The chemical problem at this site is how to cover a largely hydrophobic surface, built from aromatic and aliphatic side chains on helices, strands and loops, while satisfying the few charged groups among them. The target is a STAS/SEC14 domain-containing protein from Bacteroidota, and the binder is a helical minibinder of 66 residues. All structures and binding effects here are computed, and none is measured.

Target sequence: MIHQIDTTDNIVAFRALAEVTKDDFLTAVVPAVEHLVKQTNEINFLLVLDTDIKNFTAGAWLQDALLGLKHLGKWNRAAIVTDSEDIISFTNGFSYVVPGEFHGFKKEAFNKALNWVEGNINLPAN

Starting binder: KKRKKLSKKEKKKYIKIVAFYGGGPLAAVLVKFVEDNEDNDEDDEKIDEIADLFRDALDDFIDALN

Predicted complex (target, then binder):
Amino acid sequence: MIHQIDTTDNIVAFRALAEVTKDDFLTAVVPAVEHLVKQTNEINFLLVLDTDIKNFTAGAWLQDALLGLKHLGKWNRAAIVTDSEDIISFTNGFSYVVPGEFHGFKKEAFNKALNWVEGNINLPAN
Amino acid sequence: KKRKKLSKKEKKKYIKIVAFYGGGPLAAVLVKFVEDNEDNDEDDEKIDEIADLFRDALDDFIDALN
């Protein structure tokens, strides 16, 4: 399931729990991202992974890919909050090959991730 | 209309290509998931489902062009 986290109006933030489905993306993530794009013309996005990535259904992965494609070029800052060192490393590496800034954060660094996505702080280069 | 069966290796490569060019906010996470499966077969059923759904979406797009 996906729950939206209350934030400032210039970002969207979510928490993924237990099983994550196609309907979770269609009901929570997609409408919120579309609203954000209408308001700001860019996407600042945060997701906390409080579940194993194996708990994402195939339909959820499809909806994630479609969401990315629909808004290609609008992704500004994307934070993935997880205790998985490997996911953090892959997310940081992805930033070098796609438009936008993608960064992984430990769960203990949630407030740093939030401030960064909101545009309140910058991260060191490297 | 039976599709040619993709090998496991071909399915994993296909999913990574679609994730890379489609690019959701979790594209990097999906690539990581697929690469973990390259070292073991624990999630082969999930990989098959993802590959089938991505192929179905592409086929539907091609059919809509006709």
């Amino acid at each position: 399931m996906i729950h939206q986290i209350d934030t400032t109006d210039n970002i969207v933030a979510f928490r993924a729990l237990a099983e994550v489905t196609k309907d979770d993306f269609l009901t929570a993530v997609v409408p919120a991202v579309e609203h954000l794009v209408k308001q700001t013309n860019e996407i600042n996005f945060l997701l906390v992974l409080d579940t194993d990535i194996k708990n994402f259904t195939a339909g959820a992965w499809l909806q994630d890919a479609l969401l990315g494609l629909k808004h290609l070029g609008k992704w500004n800052r994307a934070a993935i909050v997880t205790d998985s060192e490997d996911i953090i490393s892959f997310t940081n590496g992805f930033s070098y090959v796609v438009p936008g800034e993608f960064h992984g954060f430990k769960k203990e660094a949630f407030n740093k991730a939030l401030n960064w996505v909101e545009g309140n702080i910058n991260l060191p280069a490297n | 209309k039976k599709r040619k069966k993709l090998s496991k290796k071909e399915k994993k490569k296909y999913i990574k290509i679609v994730a890379f060019y489609g690019g959701g906010p979790l594209a990097a996470v999906l690539v990581k998931f697929v690469e973990d499966n390259e070292d073991n077969d624990e999630d082969d059923e999930k990989i098959d489902e993802i590959a089938d759904l991505f192929r179905d979406a592409l086929d539907d797009f091609i059919d809509a062009l006709n």

## Round 1: G22->L/F61->Y

The prediction for G22->L/F61->Y is enhanced affinity. Binder G22, in helix 1, forms a backbone-to-backbone hydrogen bond with target L69, and leucine keeps that bond while adding packing against the same residue. In helix 3, binder F61 has no lasting contact, whereas tyrosine also reaches target L69. Better burial of that leucine plausibly explains the gain, though neither replacement can be credited alone. Both carry forward.

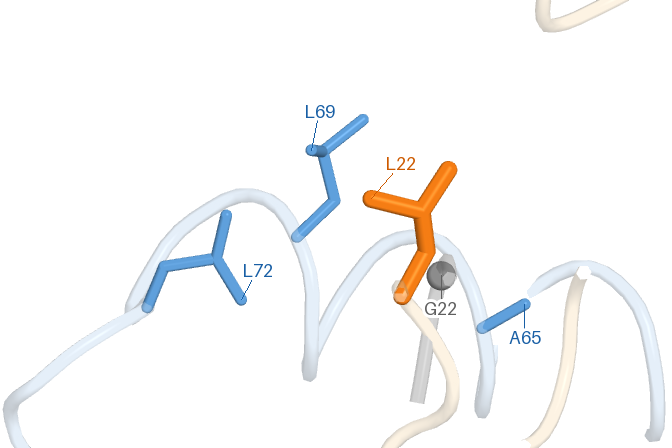
G22->L near target A65, L69 and L72, with the old side chain gray, the new one orange and target residues blue. Each close-up shows one of several predicted models, with close polar atoms joined by dashes; the text goes by what most predictions agree on, which may be fewer bonds.

## Round 2: L30->V/E42->D

It would seem that L30->V/E42->D leaves predicted affinity far lower than in the best design so far. Binder L30, in helix 2, rests against target W61, and the binder's loop residue E42 forms a salt bridge with target K54. Both replacements shorten the side chain, so either might fall short of its partner, but the variant has no reliable modelled placement to confirm this. Neither is kept.

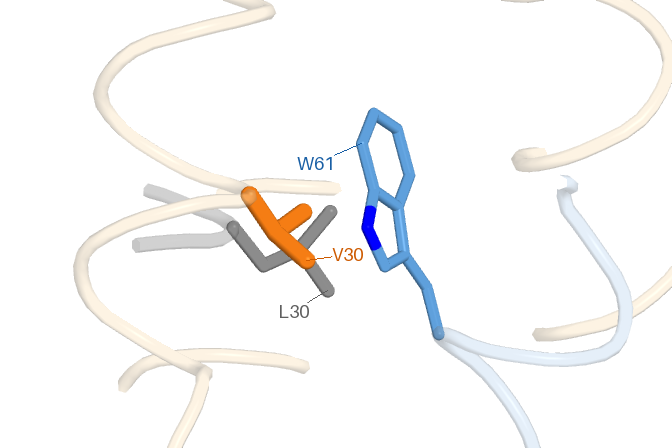
L30->V beside target W61.

## Round 3: L30->V

Built from the best design so far, the variant with L30->V alone is predicted to be a much weaker binder. Its binding geometry is uncertain, but this replacement is evidently harmful without any change at binder position 42. Valine is shorter and less comfortable in a helix, so it probably covers target W61 poorly. Leucine stays.

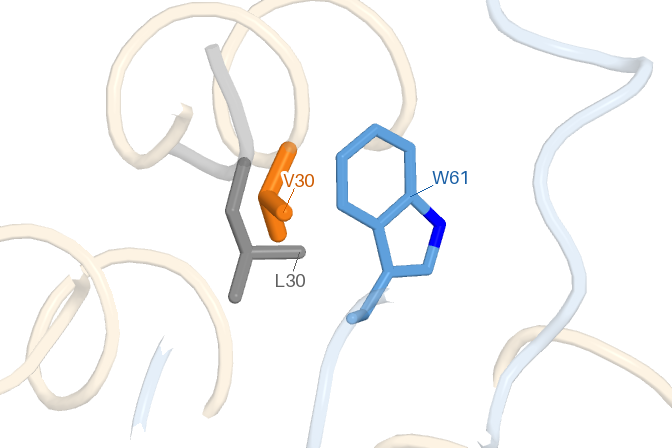
The single replacement L30->V, with target W61.

## Round 4: G24->Y/V29->W

Against the best design so far, G24->Y/V29->W is expected to lose heavily on binding. Binder G24, in the loop before helix 2, only grazes target D64, G68 and F102, while binder V29 sits among target L49, I53, W61 and I87. Two large rings may overcrowd this region. No trustworthy pose shows which one matters, and both are dropped.

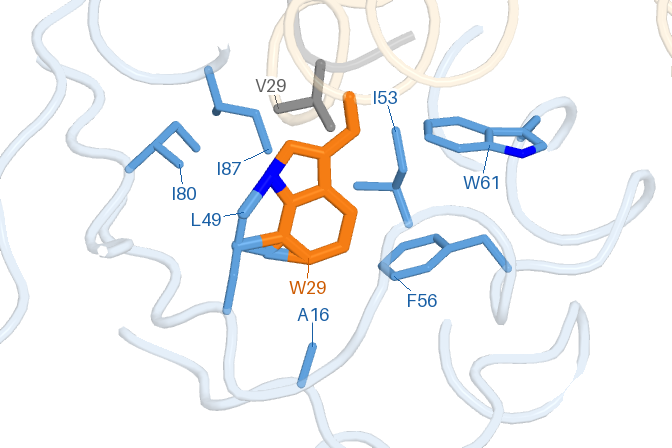
V29->W among target L49, I53, F56, W61, I80 and I87.

## Round 5: A28->L

A28->L versus the best design so far: much weaker predicted binding. Binder A28, in helix 2, tucks its methyl group against target F90, T91 and F94. The leucine variant cannot be placed with confidence, but a reasonable inference is that the helices approach too closely for a long, projecting side chain. Alanine stays.

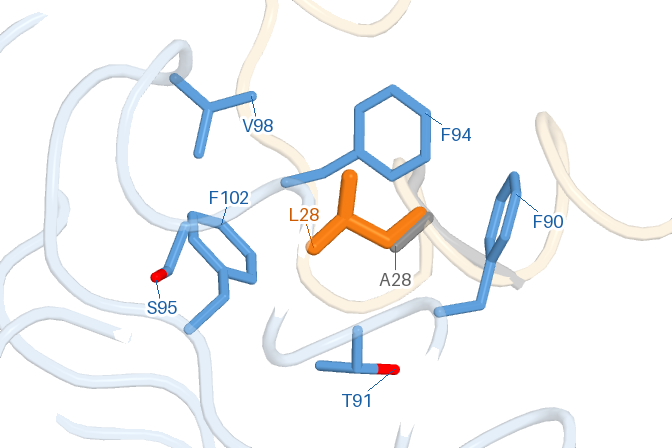
A28->L with target F90, T91, F94, S95, V98 and F102.

## Round 6: G24->A

The sequence containing G24->A is predicted to bind far more loosely. Binder G24 makes only glancing contact with target D64, G68 and F102, and the variant has no dependable pose, so contacts do not explain the loss. The loop may need backbone angles that favor glycine, or may lack room for even a methyl group. Glycine is retained.

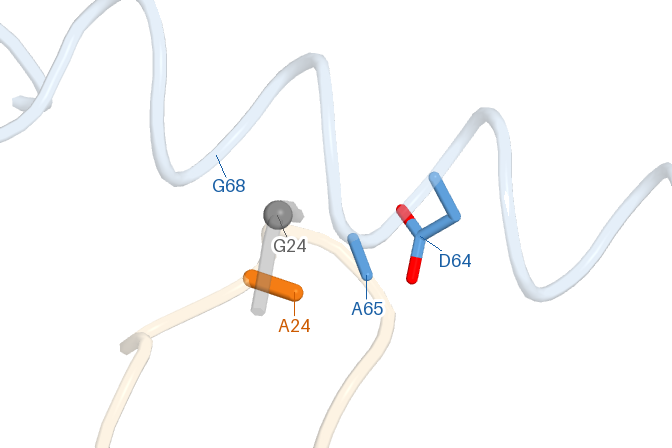
G24->A near target D64, A65 and G68.

## Round 7: K46->N

The prediction for K46->N is sharply reduced affinity. From helix 3, binder K46 hydrogen-bonds to the backbone of target K54 and F56. Asparagine can also donate hydrogen bonds, but it probably lacks the reach and charge to replace lysine here. Its own contacts remain uncertain, and it is not kept.

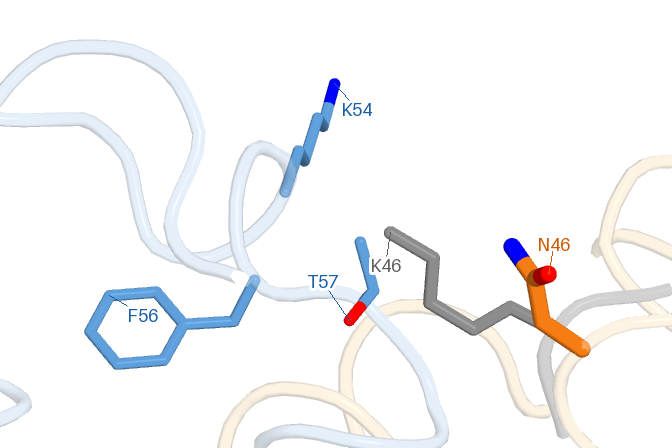
K46->N beside target K54, F56 and T57.

## Round 8: A28->W/L53->D

It appears that A28->W/L53->D leaves computed affinity far lower. Binder A28 faces target F90, T91 and F94, and binder L53, in helix 3, covers target A58. Tryptophan may crowd the first patch, while aspartate puts a charge against the nonpolar second one. With no well-defined complex, either or both could be responsible. The pair is set aside.

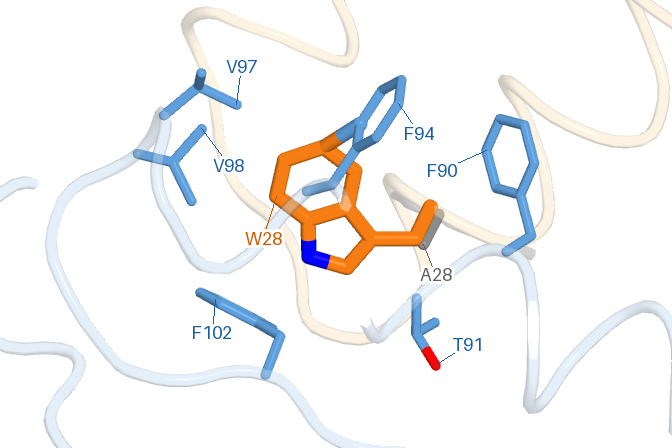
A28->W with target F90, T91, F94, V97, V98 and F102.

## Round 9: F54->W

Made from the best design so far, the F54->W variant is predicted to be the weaker binder, though by less than the preceding losses. Binder F54, in helix 3, lies against target W61, L62 and A65. Tryptophan preserves the aromatic character, but its wider ring may fit this patch less well. No firm pose emerges, and phenylalanine stays.

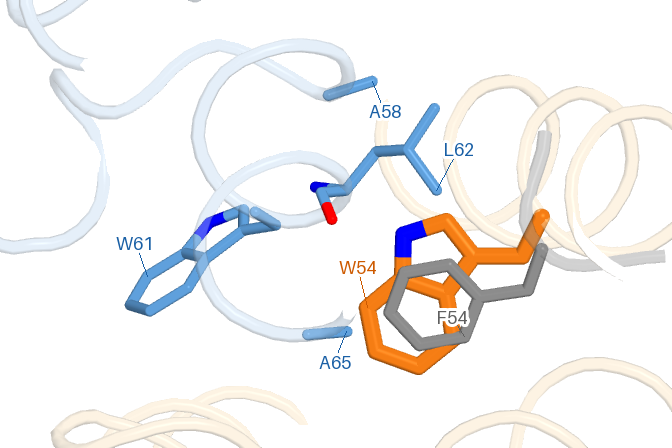
F54->W against target A58, W61, L62 and A65.

## Round 10: A19->R

Against the best design so far, A19->R loses by a wide margin on predicted binding. Binder A19, in helix 1, just brushes target F94, and the arginine variant cannot be reliably positioned, so contacts say little. A long, charged side chain might disturb either this hydrophobic edge or the binder's own fold. It is dropped.

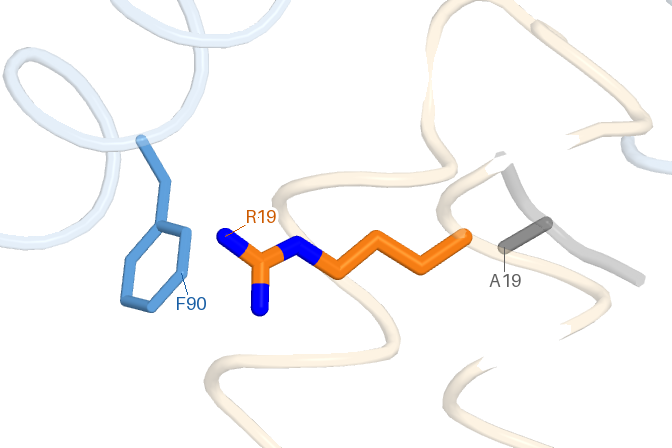
A19->R near target F90.

## Round 11: P25->I/A28->W

P25->I/A28->W versus the best design so far: far weaker modelled binding. The binder's loop residue P25 nestles against target F45, D64, L67 and W75, and its ring probably helps shape the loop. Isoleucine removes that constraint, while tryptophan again brings bulk toward target F90, T91 and F94. The new contacts are unresolved and the two effects cannot be separated. Neither replacement is kept.

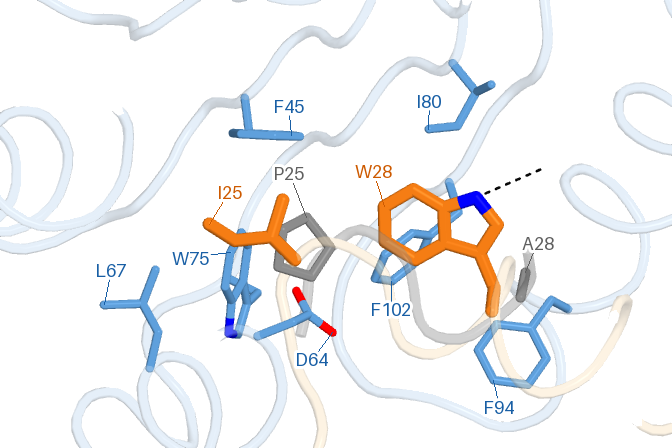
P25->I/A28->W with target F45, D64, L67, W75, I80, F94 and F102.

## Round 12: D43->Y

The sequence containing D43->Y is predicted to bind more tightly. In the best design so far, the binder's loop residue D43 hardly meets target K54, whereas tyrosine packs against it. Lysine has a long hydrocarbon stem, and a ring may make better use of it than a loosely placed carboxylate makes of the charge. Elsewhere, binder L22 gains packing with target A65 and loses its backbone hydrogen bond to target L69. The tyrosine carries forward.

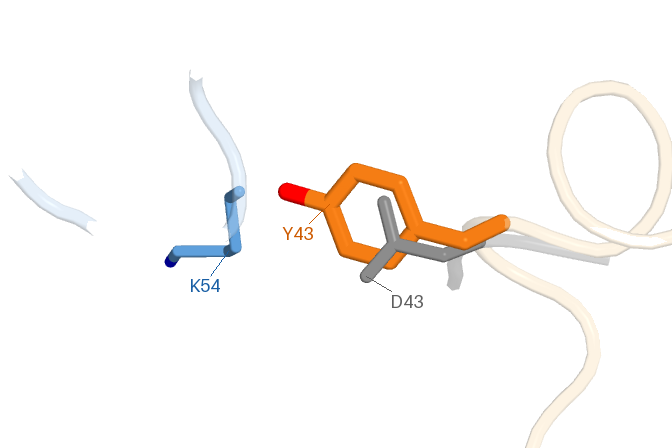
D43->Y beside target K54.

## Round 13: A28->P/F33->Y

The prediction for A28->P/F33->Y is greatly reduced affinity. Binder position 28 shifts from target F90 and F94 to T91, F94 and F102. Further along helix 2, tyrosine keeps the contacts of binder F33 with target I53 and K54. Binder L26 loses target I80, and binder V29 trades target I87 for I80. Proline may reseat the helix, or the added hydroxyl may be poorly accommodated; this pair cannot distinguish the two. Both are dropped.

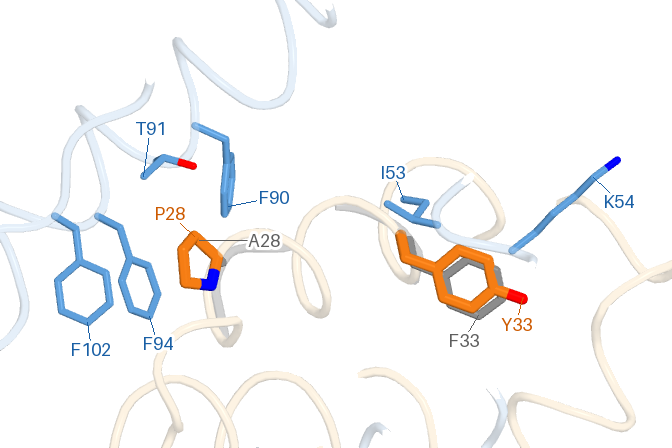
A28->P/F33->Y with target I53, K54, F90, T91, F94 and F102.

## Round 14: V31->Y

It would seem that V31->Y leaves predicted affinity much lower. At this helix 2 position, valine and tyrosine both touch target F90. However, binder E35 loses its contact with that ring, and binder L22 loses target A65. The larger side chain may displace its neighbors without gaining a new partner. Valine stays.

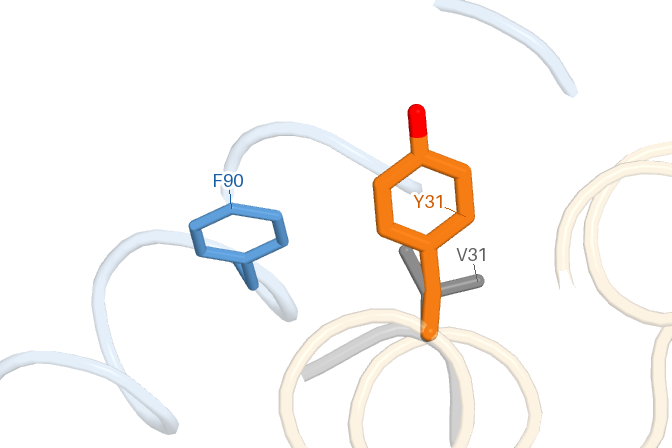
V31->Y against target F90.

## Round 15: K46->I

Built from the best design so far, the K46->I variant is expected to be a far weaker binder. Isoleucine touches target T57, but its side chain cannot make lysine's hydrogen bonds to the backbone of target K54 and F56. A new contact between binder F20 and target F94 does not appear to compensate. Together with the asparagine result, this suggests that the position needs both length and a hydrogen-bond donor. Lysine stays.

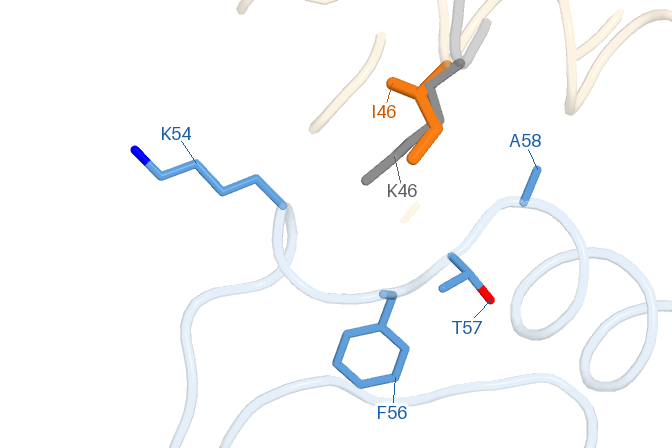
K46->I near target K54, F56, T57 and A58.

## Round 16: V29->L

Against the best design so far, V29->L wins on predicted binding. Leucine keeps valine's contacts with target I53 and W61 and reaches I80 in place of I87. Its neighbors adjust: binder L26 gains target F25 while losing target W61 and I80, binder K32 gains target I53, and binder A28 loses target F90. A modestly longer, helix-friendly side chain probably fills this hydrophobic space better. Leucine carries forward.

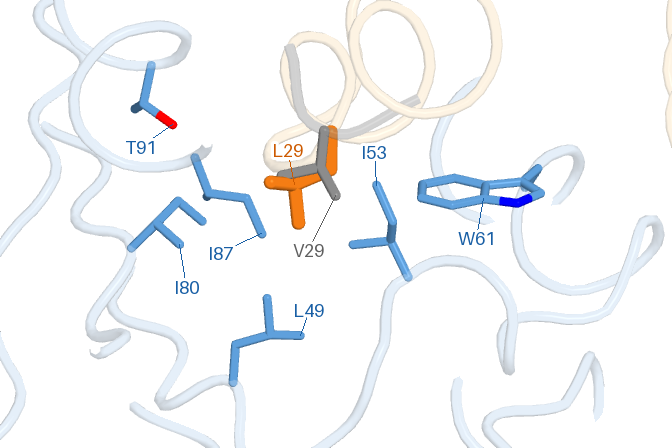
V29->L among target L49, I53, W61, I80, I87 and T91.

## Round 17: A28->P

A28->P versus the best design so far: about equivalent in predicted binding. Alanine now touches only target F94, and proline adds T91 and F102. Binder L29 also gains target L49, but binder P25 loses target L67 and binder A27 loses its backbone hydrogen bond to target D64, so the changes may cancel. This casts suspicion on F33->Y in round 13, although binder position 29 differs between the two backgrounds. Alanine is retained.

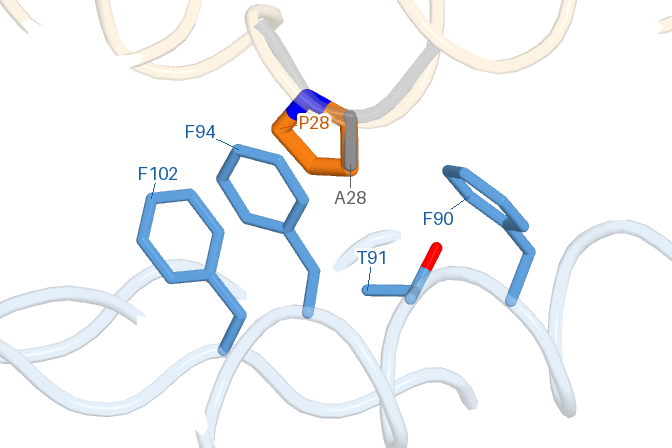
A28->P with target F90, T91, F94 and F102.

## What the predictions favor

The best design overall carries G22->L/V29->L/D43->Y/F61->Y. It is predicted to bind far better than the start, with a confidently modelled interface.

Final binder: KKRKKLSKKEKKKYIKIVAFYLGGPLAALLVKFVEDNEDNDEYDEKIDEIADLFRDALDDYIDALN

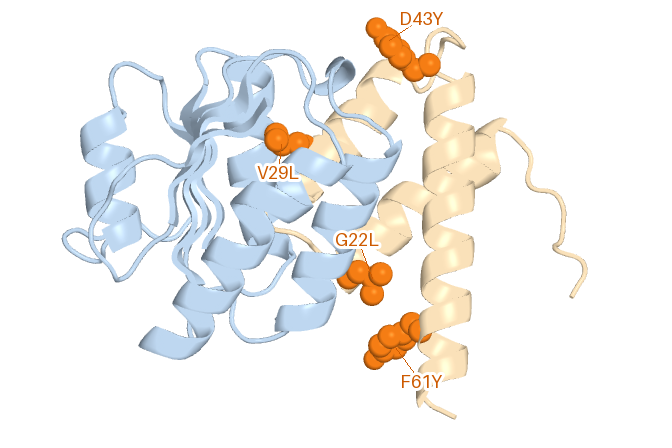
The whole final complex, with the target pale blue, the binder pale orange and side chains that differ from the start as orange spheres.

The predictions favor a closely fitted hydrophobic center, formed by binder P25, L26, L29 and L30, with glycine at 24 and compact residues at 28 and 31. Leucine does better than valine at both 29 and 30. Binder I50, L53 and F54 cover the target helix around A58, W61 and L62, with phenylalanine preferred to tryptophan at binder position 54. Two polar anchors accompany this packing: the backbone of binder L26 and A27 bonds to target D64, and binder K46 bonds to the backbone of target K54 and F56.

Around that center, predicted affinity benefits from binder Y43 against target K54 and from the binder pair L22 and Y61, whose tyrosine covers target L69. On the binder, the predictions argue against any side chain at 24, bulk at 28 or 31, arginine at 19, and giving up the lysine at 46.